Side-chain edits to a minibinder against a Bacteroidota four-helix bundle protein

The binder covers a largely helical surface of its target, a four-helix bundle protein from Bacteroidota. Aromatic and aliphatic side chains run through this surface, with polar and charged residues around them. The binder is a three-helix miniprotein of 84 residues.

Target sequence: MRNFKELKIWQKGFQIAINCFRITETFPQQEKFGLALQINKSGVSIPSNIAEGSSRSSDKDYNRFIEIALGSSFELETQLLIAREVKYGNQELIGNTLAILTEEEKMITAFRETLTTAEKPQAKS

Starting binder sequence: DDDDDEEEIEEIKEELKKLLKELGEIFKKFAEEGADPEVVKEAIEAVEKNFEGALKEAEEEDKEGLEEYAEVIKEFVEILKAAQ

All structures here are computed rather than measured, so every effect on binding is a prediction. Each variant is built on and compared with the baseline, the best design up to that point. Edits always refer to binder residues.

A54S adds a hydroxyl to a helix 2 alanine that rests against target K32. By the model, the variant is about as likely to bind as the baseline, and it is not kept. The serine lies against target F33 instead, and binder V72 picks up target V44. The site appears to accept either small side chain.

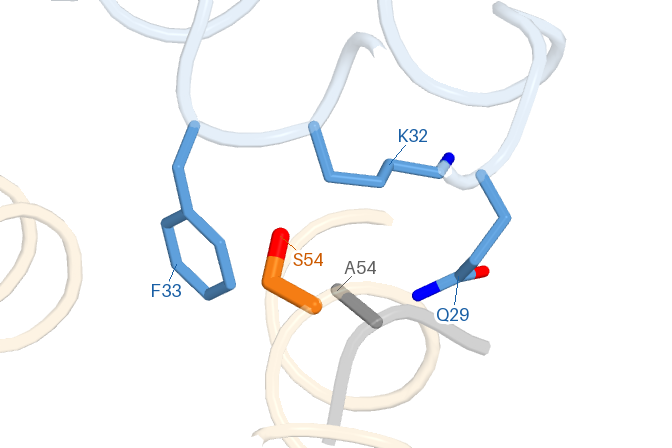
A54S beside target Q29, K32 and F33, with the old side chain in gray, the new one in orange and target residues in blue. These views use one predicted model apiece and draw its polar contacts as dashes; the text follows the consensus of the predictions, so the two can differ.

E57A shortens a loop glutamate that lies against target Q29. The model finds this variant far less likely to bind, and the edit is dropped. It cannot place the binder with confidence, so there are no new contacts to interpret. The long polar side chain may be needed to reach Q29 or to stabilize the loop.

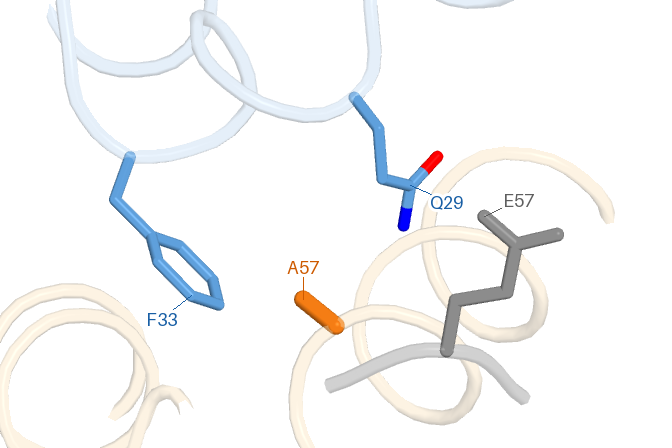
E57A with target Q29 and F33.

F30L replaces a helix 1 aromatic ring that touches target K5. The predicted likelihood of binding is essentially unchanged, and the baseline stands. Leucine keeps the contact, which suggests that an aliphatic side chain suits the lysine's hydrocarbon stem as well as a ring does.

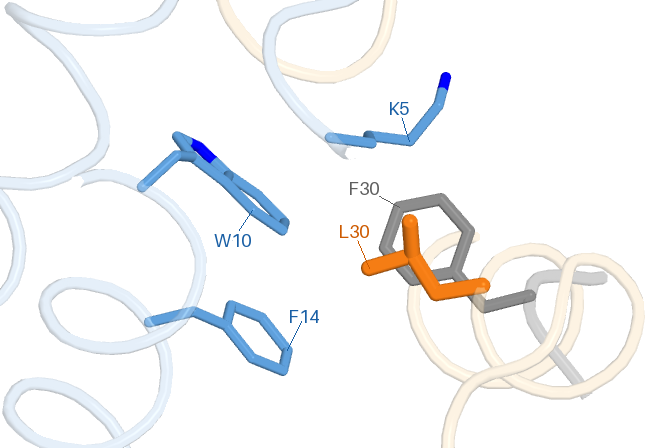
F30L with target K5, W10 and F14.

A83G removes the methyl group that meets target F4 at the end of helix 3. The variant is neither more nor less likely to bind, by the model, and is set aside. The glycine backbone hydrogen-bonds to target K5, while binder V72 gains target V44 and binder L80 gains target W10. These contacts may offset the lost packing.

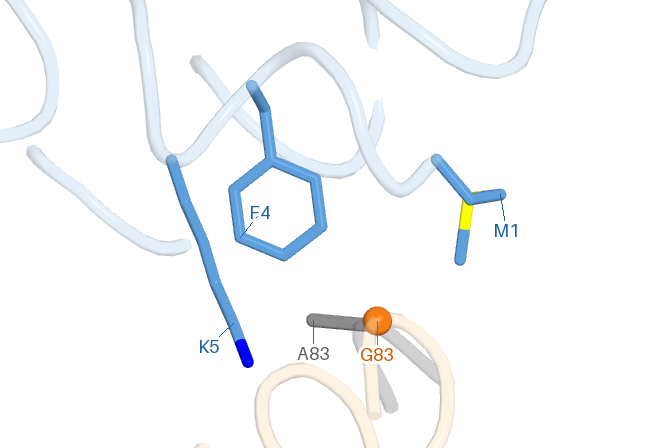
A83G with target M1, F4 and K5.

E42L puts a hydrophobic residue in place of a helix 2 glutamate that only grazes target R22. The model rates binding about equally likely, so the edit is not adopted. Leucine merely brushes target I18, and the position is probably too peripheral for it to bury much surface.

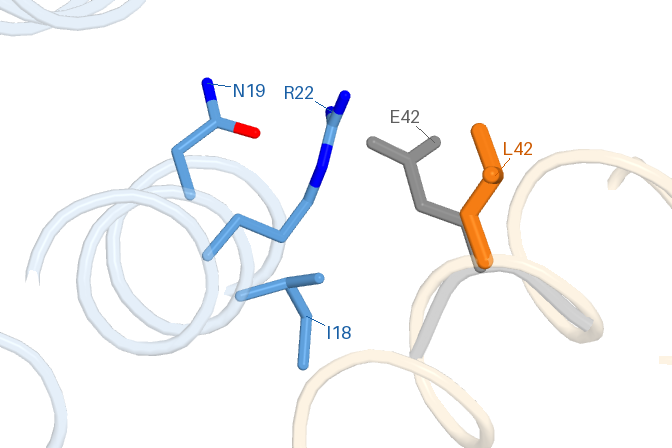
E42L with target I18, N19 and R22.

A54S/L66I/E75K/L80V combines the earlier serine edit with changes in helix 3. In the baseline, A54 touches target K32, L66 lies on target F33, E75 has no consistent partner and L80 skims target W10. This variant is more likely to bind, by the model, and becomes the baseline. S54 only brushes target Q29, K32 and F33, and I66 stays on F33. K75 now lies along target V44 and S48, and V80 meets target F14. Binder L55, V72 and F76 also gain target F33, V44 and I18, respectively. Broader hydrophobic packing is a plausible cause, but no single edit can take the credit, and A54S alone is neutral.

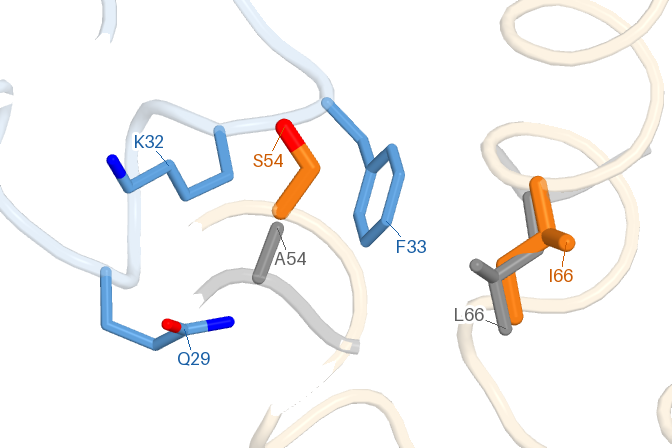
A54S and L66I with target Q29, K32 and F33.

I79V trims a methyl group from a helix 3 residue set against target W10, P47 and S48. The model judges the variant more likely to bind, and it is carried forward. Valine keeps the same partners, so the contacts do not explain the gain. The smaller branched side chain may simply fit more comfortably.

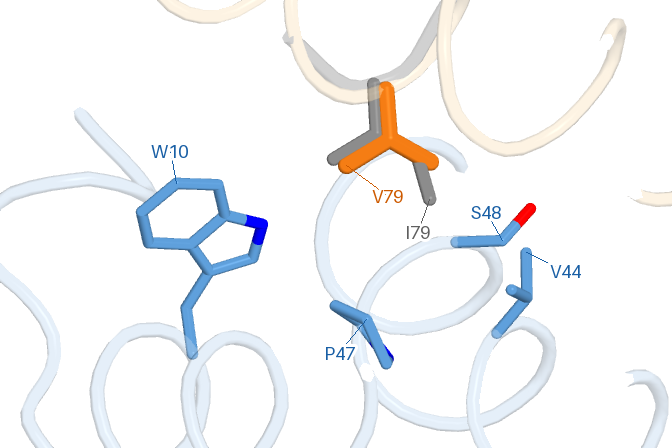
I79V with target W10, V44, P47 and S48.

Y69F removes the hydroxyl from a helix 3 tyrosine that rests on target L37. Binding becomes far less likely in the model, and the tyrosine stays. The ring still touches L37, but binder L55 loses target F33, and binder K75 loses target V44 and S48. The hydroxyl may help set the binder's position. It hydrogen-bonds to target N40 in the starting design, although that bond is not evident in the current baseline, which leaves the explanation tentative.

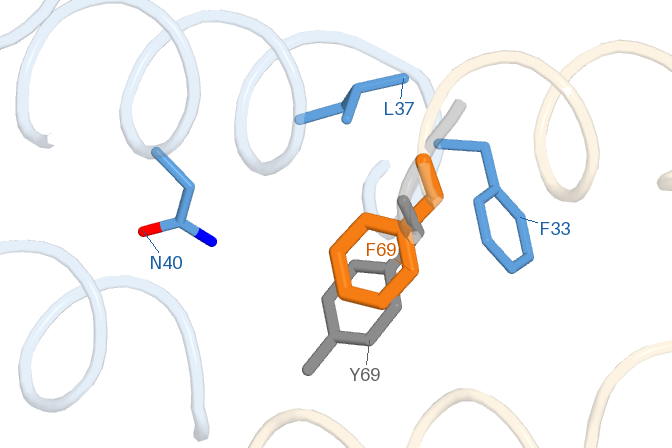
Y69F with target F33, L37 and N40.

F27G/G65P/F76L/A83L alters helices 1 and 3. F27 touches target F14, G65 grazes target F33 and L37, and F76 sits among target F14, A17, I18, F21 and V44. A83 contacts target K5 and W10, with a backbone hydrogen bond to K5. By the model, the variant is much less likely to bind, and it is discarded. G27 has no stable contact, L76 loses F14 and A17, and L83 keeps only W10. P65 meets F33, binder S54 replaces L55 against that ring, and binder K49 forms a salt bridge with target E25. Reduced aromatic packing on F14 could be responsible, as could glycine and proline weakening the helices, but these effects cannot be separated.

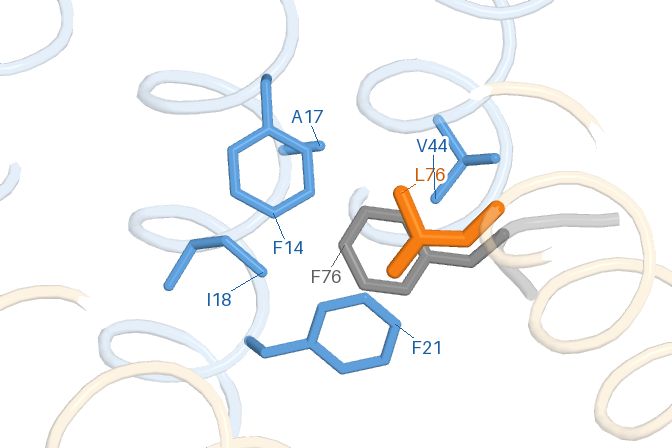
F76L with target F14, A17, I18, F21 and V44.

K49E reverses the charge of a helix 2 lysine lying against target E25. The result is less likely to bind, according to the model, and is not retained. The new glutamate forms a salt bridge with target R22 but also sits close to the negative E25. Binder E33 and E42 gain salt bridges with target K5 and R22, respectively, while binder V80 loses target F14. Repulsion and lost packing seem to outweigh the added ion pairs.

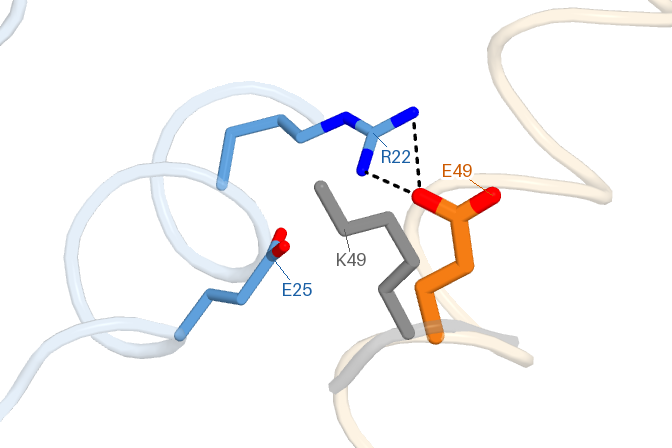
K49E with target R22 and E25.

Y69F/V72F/V80A/A82K changes residues along helix 3. Y69 touches target L37, V72 meets target N40, K41 and V44, V80 lies on target F14, and A82 on target F4. The model makes this combination far less likely to bind, and the baseline is unchanged. F69 touches target F33 as well as L37, F72 extends to target F21, and K82 pairs with target E52, but A80 has no lasting contact. Binder F30 and E33 engage target K5, while binder L55, I73 and K75 lose target F33, F21 and V44, respectively. The larger ring at 72 may displace its neighbors. However, Y69F alone causes a large drop, so the other edits need not be at fault.

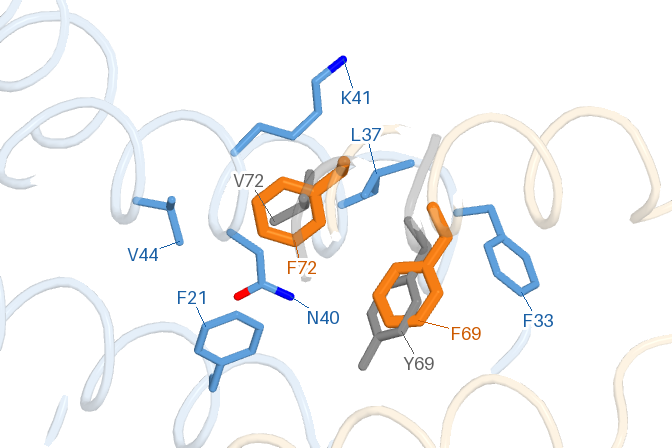
V72F and Y69F with target F21, F33, L37, N40, K41 and V44.

F76M puts a flexible chain in place of the helix 3 ring that contacts target F14, A17, I18, F21 and V44. The predicted likelihood of binding falls sharply, and the edit is rejected. Methionine retains F14, I18 and V44 but loses A17 and F21, while binder Y69 gains target F33. Together with the earlier leucine variant, this suggests that the patch needs the breadth of a ring, and that hydrophobicity alone is insufficient.

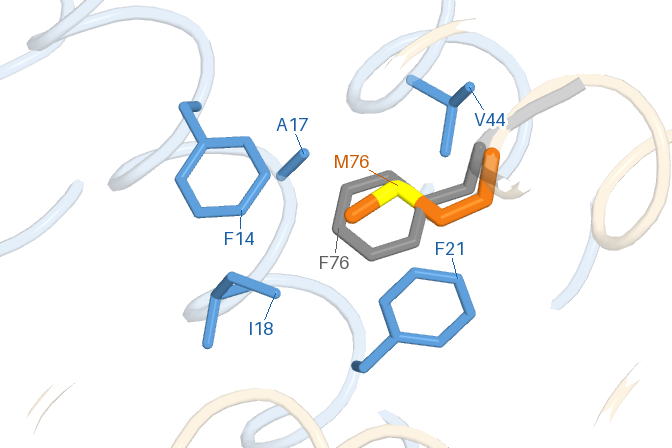
F76M with target F14, A17, I18, F21 and V44.

I73K introduces a charge where a helix 3 isoleucine lies on target F21. This variant is far less likely to bind, by the model, and is left behind. No reliable binding arrangement emerges. Burying a lysine at this nonpolar site would probably be costly for the interface or the binder's own core.

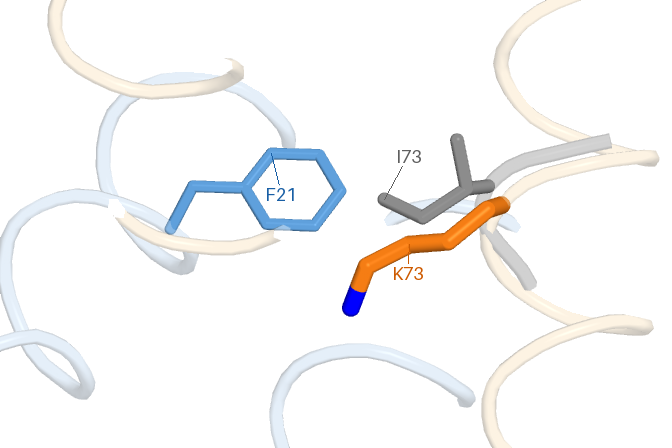
I73K with target F21.

A46F/K49T/N50L/V79A mainly reworks helix 2. A46 touches target R22, and K49 touches target E25. N50 rests on target F21 and hydrogen-bonds to its backbone and to target T24, while V79 meets target W10, P47 and S48. The model rates the variant much less likely to bind, and none of the edits is kept. The binder's placement is too uncertain to assign contacts. Leucine cannot make the asparagine's side-chain hydrogen bonds, and phenylalanine may crowd position 46, but neither effect is isolated.

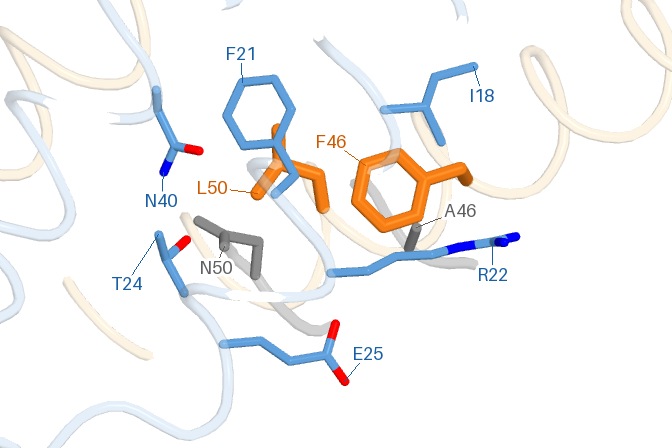
A46F and N50L with target I18, F21, R22, T24, E25 and N40.

K49A/N50M/V72F/A83E edits helices 2 and 3. K49 meets target E25, N50 hydrogen-bonds to target F21 and T24, V72 lies against target N40, K41 and V44, and A83 contacts target K5 and W10. Binding is far less likely, by the model, and the baseline remains. Again there is no dependable model of the complex. This variant and the previous one both replace K49 and N50, which suggests that this polar pair matters, though the other edits could also contribute.

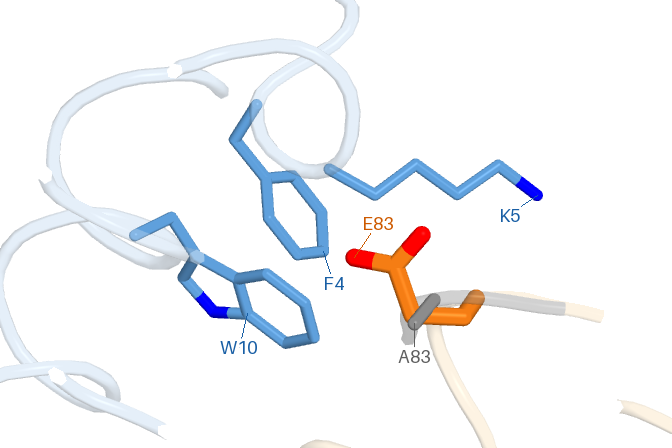
A83E with target F4, K5 and W10, with the variant laid onto the earlier design's pose.

E59K reverses the charge of a loop residue with no consistent target contact. The variant is more likely to bind, by the model, and becomes the baseline. Lysine also stays clear of the target, but binder Y69 gains target F33. The effect is presumably indirect, perhaps through loop shape or charge balance in this acidic binder, and the contacts do not settle it.

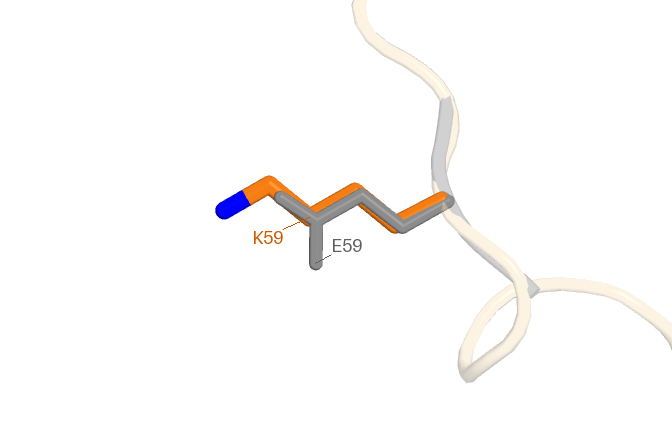
E59K, with no target residue close enough to be drawn.

The best design overall carries A54S/E59K/L66I/E75K/I79V/L80V. By the model, it is far more likely to bind than the starting design, and its interface is predicted with confidence.

Final binder sequence: DDDDDEEEIEEIKEELKKLLKELGEIFKKFAEEGADPEVVKEAIEAVEKNFEGSLKEAKEEDKEGIEEYAEVIKKFVEVVKAAQ

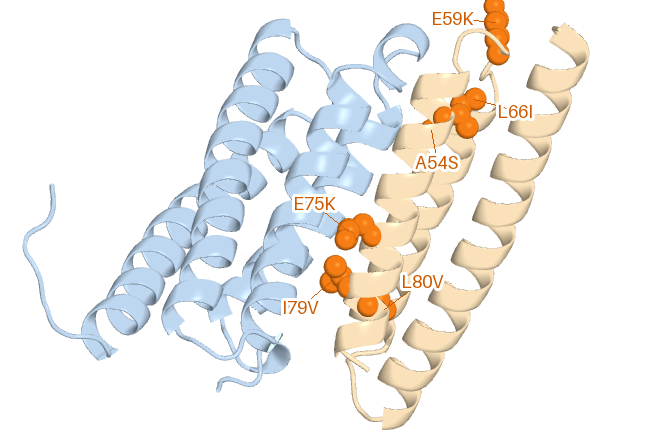
The whole final complex, with the target in pale blue, the binder in pale orange and the side chains that differ from the start as orange spheres.

For this target, the predictions favor a hydrophobic center, with an aromatic ring at binder position 76 against target F14, I18, F21 and V44, and a nonpolar residue at 73 on target F21. They favor tyrosine over phenylalanine at 69, beside target F33 and L37, and valine over isoleucine at 79, against target W10, P47 and S48. At the polar edge, they favor glutamate at 57 near target Q29, lysine over glutamate at 49 near target E25, and lysine at 59 away from the interface. Support for hydrogen-bonding N50, compact V72 and the I66, K75 and V80 group comes only from combined edits. Positions 30, 42, 54 and 83 tolerate the single substitutions tried. The predictions argue against a charge at 73, an acid beside target E25, and removal of the ring at 76, the hydroxyl at 69 or the long side chain at 57.